Researcher: How does the starting nanobody sit on its target, a CopG-family ribbon-helix-helix protein from Xenorhabdus?

Target: MTQDKHVRRSRLPRGMASKNPVMMRLSDDEYEELNVIAIRESRSMSSMARIIYLNAVKIALDGHVRCSNLPRRDRSKNKLVAMRLSNVELAELYLIAEREDRPISNMARILYLSSVENFR

Nanobody: EVQLVESGGGLVQAGESLRLSCAASGSLDDLIAAGWYRQPPGKQREGVAAILLEGFTLYAESVKGRFAISKANAKNTVYLQMNSLRPEDTAVYYCKVEDDEGIYWGQGTQVTVSS

Computed backbone of the complex, before any changes:
Amino acid sequence: MTQDKHVRRSRLPRGMASKNPVMMRLSDDEYEELNVIAIRESRSMSSMARIIYLNAVKIALDGHVRCSNLPRRDRSKNKLVAMRLSNVELAELYLIAEREDRPISNMARILYLSSVENFR
Amino acid sequence: EVQLVESGGGLVQAGESLRLSCAASGSLDDLIAAGWYRQPPGKQREGVAAILLEGFTLYAESVKGRFAISKANAKNTVYLQMNSLRPEDTAVYYCKVEDDEGIYWGQGTQVTVSS
Repeated sequence: MTQDKHVRRSRLPRGMASKNPVMMRLSDDEYEELNVIAIRESRSMSSMARIIYLNAVKIALDGHVRCSNLPRRDRSKNKLVAMRLSNVELAELYLIAEREDRPISNMARILYLSSVENFR
Repeated sequence: EVQLVESGGGLVQAGESLRLSCAASGSLDDLIAAGWYRQPPGKQREGVAAILLEGFTLYAESVKGRFAISKANAKNTVYLQMNSLRPEDTAVYYCKVEDDEGIYWGQGTQVTVSS
């Protein structure tokens, strides 16, 4: 079976094309769950993580963060997933993380986790 | 662990400028964000300016157009240029940086603006 080839940008436009890698630390179980979803949706892990994460940001900007009782520090043995965010998307994450008094990477994971159930 | 030392504060008259510096004990190459915060007398600490991973900047509305944040990775230093200072800018100014391991704060530097 041949894999579909996703269209990639060949040149980054100013402002919209700026990309900021944001790392999330996922447990082994969380990482495997993302892998299963990504395969089902015919997407890379990074692309799928970004979709799940962005689904939560809309609600979080309204001041509603689910899974807010999770620790402020991720576990050191977690697996890393990168998401590429625009400057505006990173600024939104920064502002949410500041409001929630959390590190940026930890806030990204919280937002991802709050939304992943919608993709199961 | 990164240690931060702020400098450049002091007493100035309204309308004057100051440049704050925040020297880091380690590399800023892996920095996700750096920022300046201030605590006015008797008030809560508030965000002033931030510089993000690709150099994107954010400012509090009250300082926009007067303050400029920058960083020099070769010097492991974050700067805040403060122009057209006002008495309401009087505060202790704190540097904050964040990398993938944690959030680090400086000890603060006093800025006092007399009318």

Modeller: All structures and outcomes here are unverified computer predictions. Numbering runs sequentially along each chain, not by antibody convention. The binder's CDR2 covers the target's Asn20 and its helix around Leu90, Ala91 and Tyr94. Binder Tyr37 and Lys96 engage target Glu98, while CDR3 lies against target Pro103 and Ile104.

Researcher: In the first round, do binder edits Glu54 to Thr and Glu98 to Trp make it better or worse?

Modeller: Far worse, by prediction. Binder Glu54 and Glu98 hydrogen-bond to target Asn20 and Ile104 respectively. The variant has no dependable placement, and either edit could be responsible.

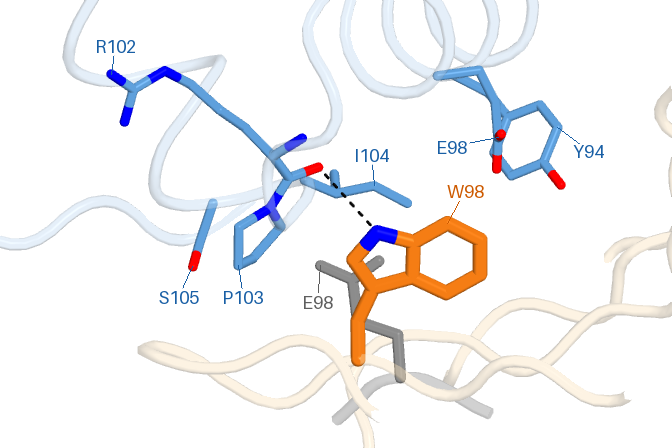
Binder Glu98 to Trp near target Pro103 and Ile104, with the old side chain gray, the new orange and target residues blue. Only one of the repeated predictions is pictured each time, with dashes for its possible hydrogen bonds; the text goes by what most predictions agree on, which may be fewer bonds.

Researcher: How would you categorise Leu53 to Ala with Glu54 to Tyr?

Modeller: Affinity-reducing, in the model. These CDR2 residues cover target Lys19, Asn20 and Pro21. Shrinking one and enlarging the other may spoil that fit, though the new contacts are uncertain.

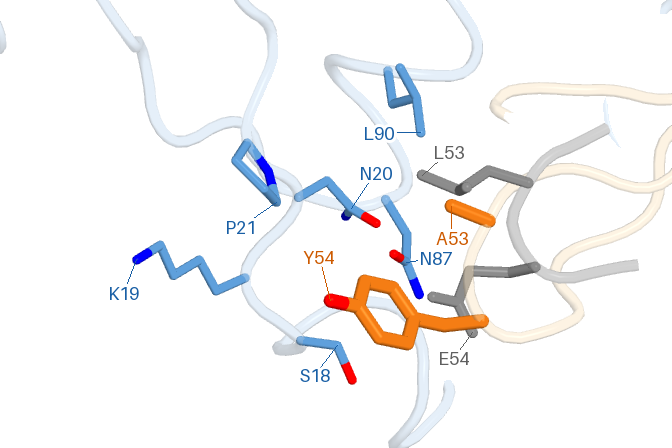
Leu53 to Ala and Glu54 to Tyr near target Lys19, Asn20 and Pro21.

Researcher: Does Leu53 to Phe alone retain, exceed or fall short of the running best's binding?

Modeller: It is predicted to fall short. Leucine rests against target Asn20 and Pro21, where a rigid ring may fit poorly, but the variant's position is unresolved.

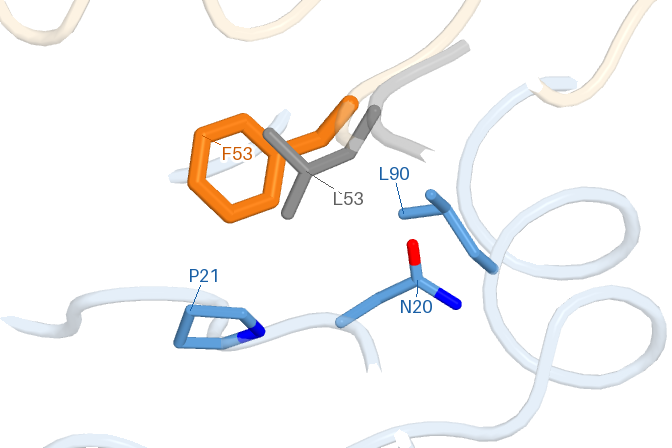
Leu53 to Phe beside target Asn20, Pro21 and Leu90.

Researcher: Does Ala33 to Phe with Ile103 to Leu hold the target more tightly?

Modeller: Seemingly not; its predicted grip loosens greatly, with no clear docking position. Binder Ala33 in CDR1 touches target Tyr94, and binder Ile103 in CDR3 touches target Pro103. Phenylalanine may crowd the tyrosine.

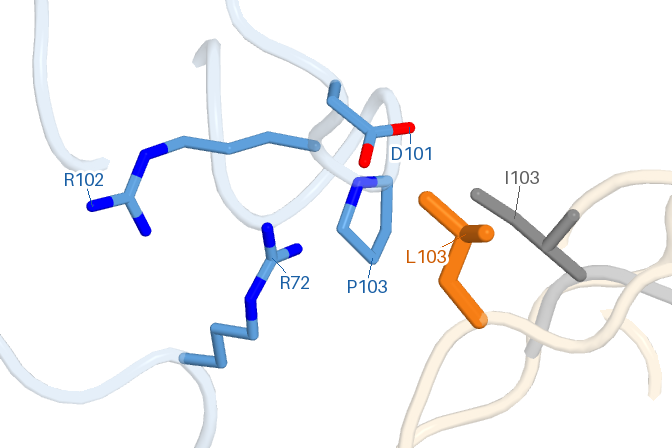
Ile103 to Leu near target Arg102 and Pro103.

Researcher: Would Ile103 to Leu by itself make the binder better?

Modeller: Probably not; the prediction is worse. Leucine still meets target Pro103, so the contacts don't explain it. The milder loss suggests that Phe33 adds harm in the previous pair.

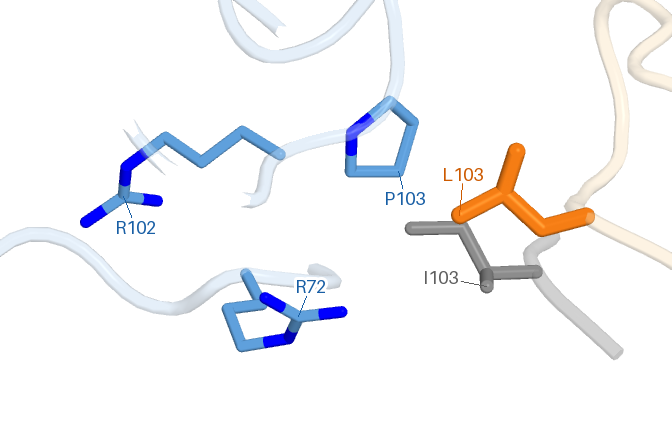
Ile103 to Leu beside target Arg72, Arg102 and Pro103.

Researcher: Is the binder better or worse with Leu58 to Val?

Modeller: Much worse, as modelled. This CDR2 leucine spans target Ala91, Tyr94 and Leu95. Valine may be too short for that hydrophobic patch, although no reliable arrangement emerges to show it.

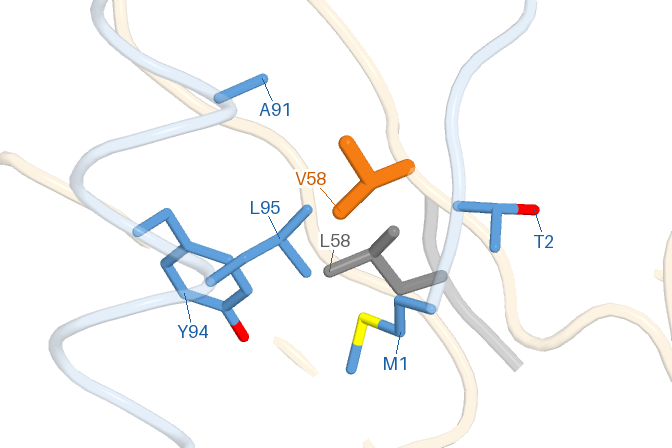
Leu58 to Val facing target Ala91, Tyr94 and Leu95.

Researcher: Which category fits Leu52 to Val with Ile103 to Arg?

Modeller: Predicted affinity-enhancing, and both join the running best. In CDR2, valine keeps target Leu90 and Tyr94 but releases Ala91. Arginine still touches target Pro103 and adds salt bridges to target Glu98 and Asp101, a plausible benefit. However, the edits come together and the binder shifts, bringing its Leu53 and Phe56 onto target Leu90, its Ala33 off target Tyr94, and the two chains' Glu98 residues close together.

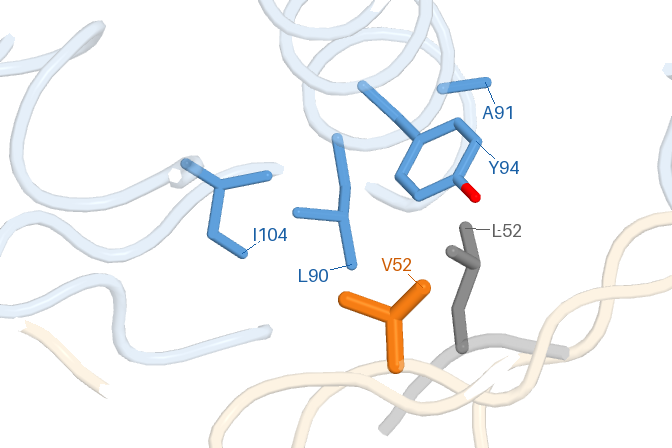
Leu52 to Val beside target Leu90, Ala91 and Tyr94.

Researcher: How does Asp100 to Tyr with Arg103 to Tyr compare with the running best?

Modeller: Its computed binding falls short. In CDR3, Tyr100 trades a salt bridge with target Arg25 for contact with target Met23 and Ser105. Binder Tyr103 hydrogen-bonds to target Asp101 but loses both of arginine's salt bridges. Neutral rings apparently cannot replace these charge pairs.

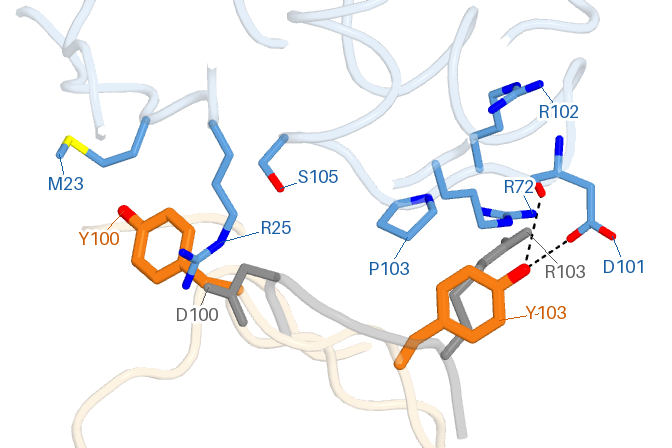
Asp100 to Tyr and Arg103 to Tyr near target Arg25, Asp101 and Pro103.

Researcher: Does Phe56 to Leu with Gly102 to Asp tighten the hold?

Modeller: Seemingly yes, in the model, and both carry forward. Leucine in CDR2 keeps target Asn87, Leu90 and Ala91, losing Gln3. Aspartate in CDR3 grazes target Pro103, as glycine does, and also Arg73. A compact fit or favorable charge could help, but the contacts give no clear reason.

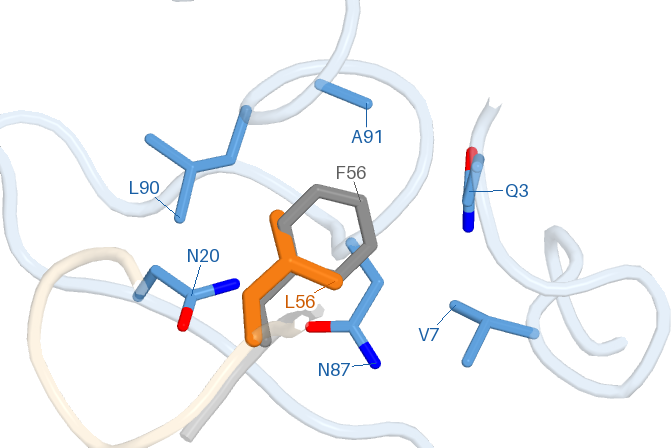
Phe56 to Leu against target Asn87, Leu90 and Ala91.

Researcher: Would Lys96 to Tyr with Arg103 to Leu improve it?

Modeller: Probably not; it is predicted to be far worse, with no settled placement. The pair removes both positive CDR3 partners of target Glu98, one shared with target Asp101, probably leaving those acids uncompensated.

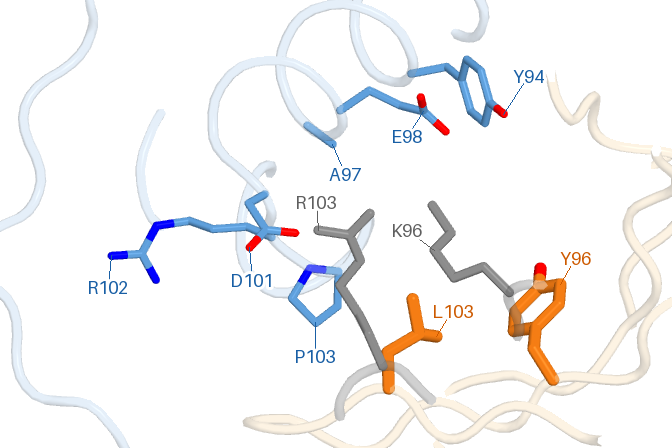
Lys96 to Tyr and Arg103 to Leu near target Glu98 and Asp101.

Researcher: Do Leu31 to Val and Ile32 to Glu give a better or worse binder?

Modeller: A better one, by prediction, and both are kept. In CDR1, position 31 has no lasting target contact either way. Glu32 preserves isoleucine's contact with target Ile104 and adds hydrogen bonds to the backbone and side chain of target Ser105. Those bonds are the likelier cause, though neither edit appears alone.

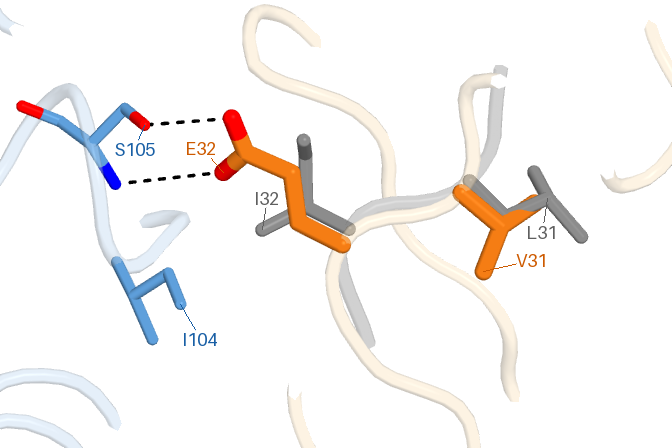
Leu31 to Val and Ile32 to Glu, with target Ile104 and Ser105.

Researcher: How would you classify the binder's Glu98 to Asp?

Modeller: Affinity-enhancing in the model, so it enters the running best. The shorter CDR3 side chain still touches target Pro103, remains near the like-charged target Glu98, and loses the hydrogen bond to target Ile104's backbone. These contacts don't account for the gain.

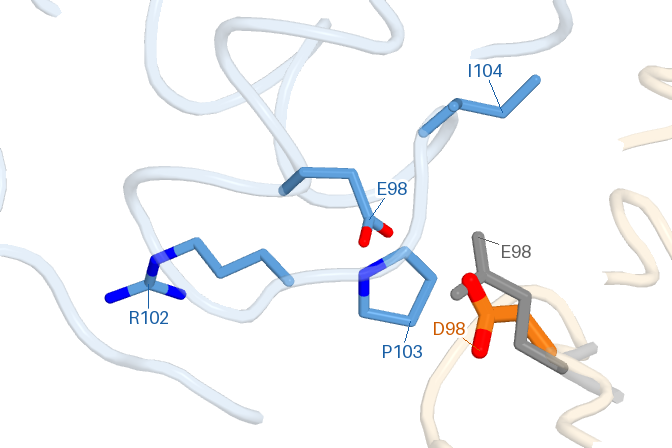
Binder Glu98 to Asp near target Glu98, Pro103 and Ile104.

Researcher: Where does Gly55 to Arg with Asp100 to Glu stand against the running best?

Modeller: It retains about the same predicted binding and is not adopted. Binder Glu100 preserves the bridge to target Arg25. In CDR2, Arg55 newly reaches target Asn20 and the backbone of Lys19, but binder Leu53 leaves Asn20, perhaps cancelling any benefit.

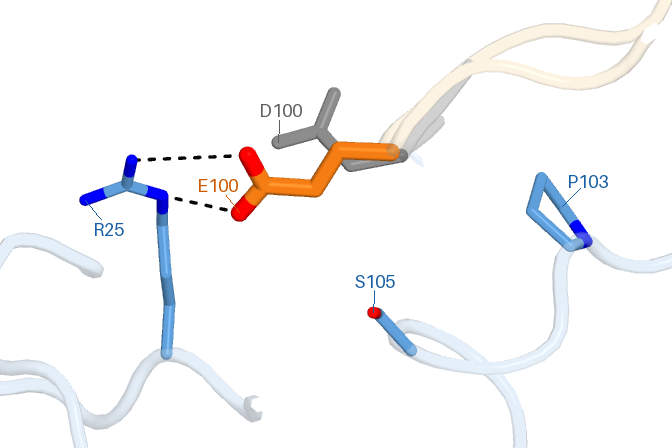
Asp100 to Glu near target Arg25, Pro103 and Ser105.

Researcher: Is the grip tighter with Asp30 to Arg and Glu101 to Phe?

Modeller: Seemingly not; the modelled grip stays similar, so neither is kept. In CDR3, Phe101 lies against target Arg25 and Arg75, where glutamate makes only glancing contacts nearby, and binder Asp29 gains a bridge to Arg75. But CDR1's position 30, previously free, brings positive charge near target Arg25, possibly offsetting this.

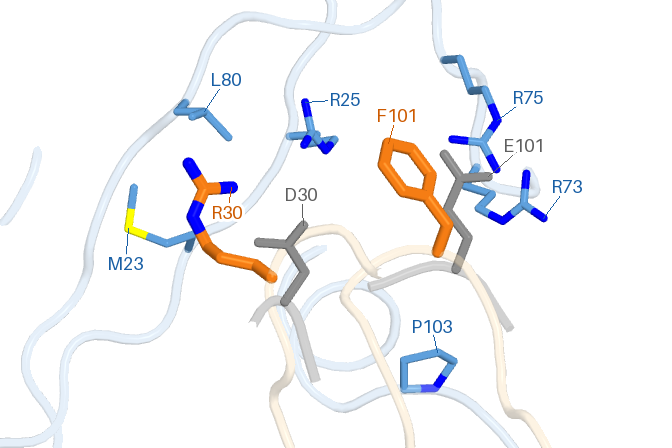
Asp30 to Arg and Glu101 to Phe near target Arg25 and Arg75.

Researcher: Would Leu53 to Arg with Asp102 to Leu help?

Modeller: Probably not; it looks worse in the prediction. Arginine keeps target Leu90 and Ile104, exchanging Asn20 for a hydrogen bond to Pro21's backbone. Binder position 102 still only brushes target Pro103. Charge beside hydrophobic residues may be costly, as may losing the aspartate.

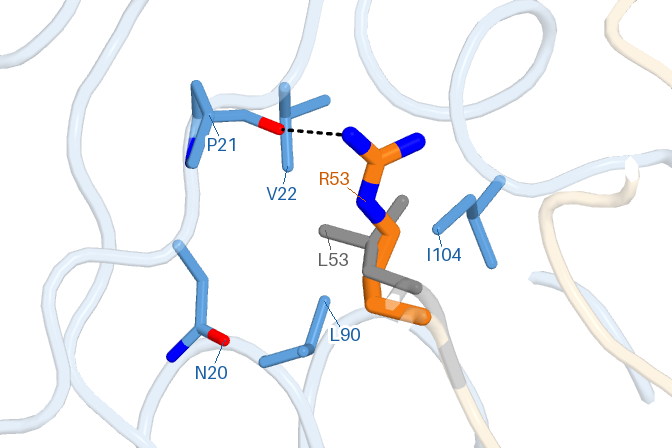
Leu53 to Arg beside target Pro21, Leu90 and Ile104.

Researcher: Is it better or worse with Leu53 to Met and Asp100 to His?

Modeller: Neither; it is predicted to stay comparable, and the running best stands. Flexible, nonpolar methionine keeps target Asn20, Leu90 and Ile104 and adds Pro21. Histidine replaces the salt bridge to target Arg25 with a hydrogen bond. Both may be tolerated, or their effects may cancel.

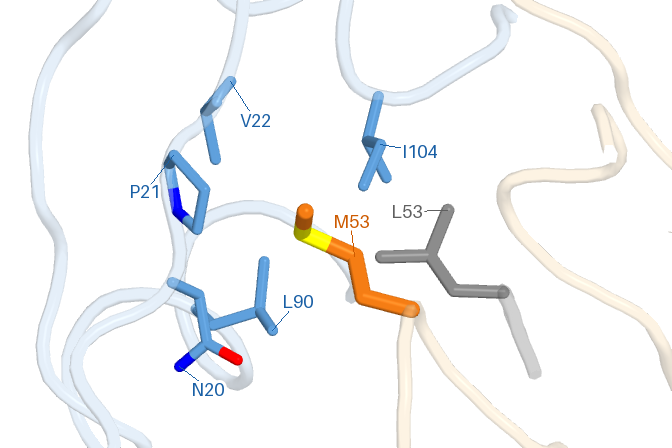
Leu53 to Met beside target Asn20, Pro21, Leu90 and Ile104.

Researcher: Which design is best overall?

Modeller: The one carrying Leu31 to Val, Ile32 to Glu, Leu52 to Val, Phe56 to Leu, Glu98 to Asp, Gly102 to Asp and Ile103 to Arg. It is predicted to bind far better than the start, with a well-defined interface.

Final sequence: EVQLVESGGGLVQAGESLRLSCAASGSLDDVEAAGWYRQPPGKQREGVAAIVLEGLTLYAESVKGRFAISKANAKNTVYLQMNSLRPEDTAVYYCKVDDDEDRYWGQGTQVTVSS

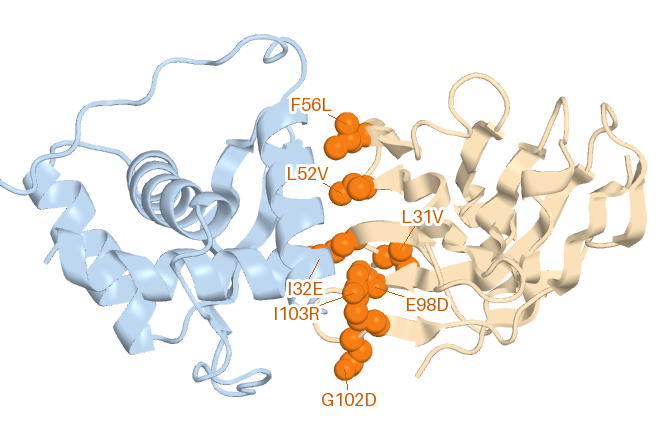
The final complex, with the target pale blue, the binder pale orange and side chains differing from the start as orange spheres.

Researcher: What does this target want from a binder?

Modeller: The predictions favor aliphatic side chains over the target's helical face from Leu90 to Tyr94: binder Val52, Leu56 and Leu58, with leucine or perhaps methionine at 53. For target Glu98 and Asp101, they favor positive binder Lys96 and Arg103, with Tyr37 hydrogen-bonding to target Tyr94 and Glu98. Binder Glu32 suits target Ser105, aspartate beats glutamate at binder 98, and an acid or possibly histidine at binder 100 suits target Arg25.

They disfavor shortening binder Leu58, phenylalanine at 53 and removing the positive pair. Evidence against bulky rings at binder 33, 54 and 98, or arginine at 53, comes only from paired edits and is less certain.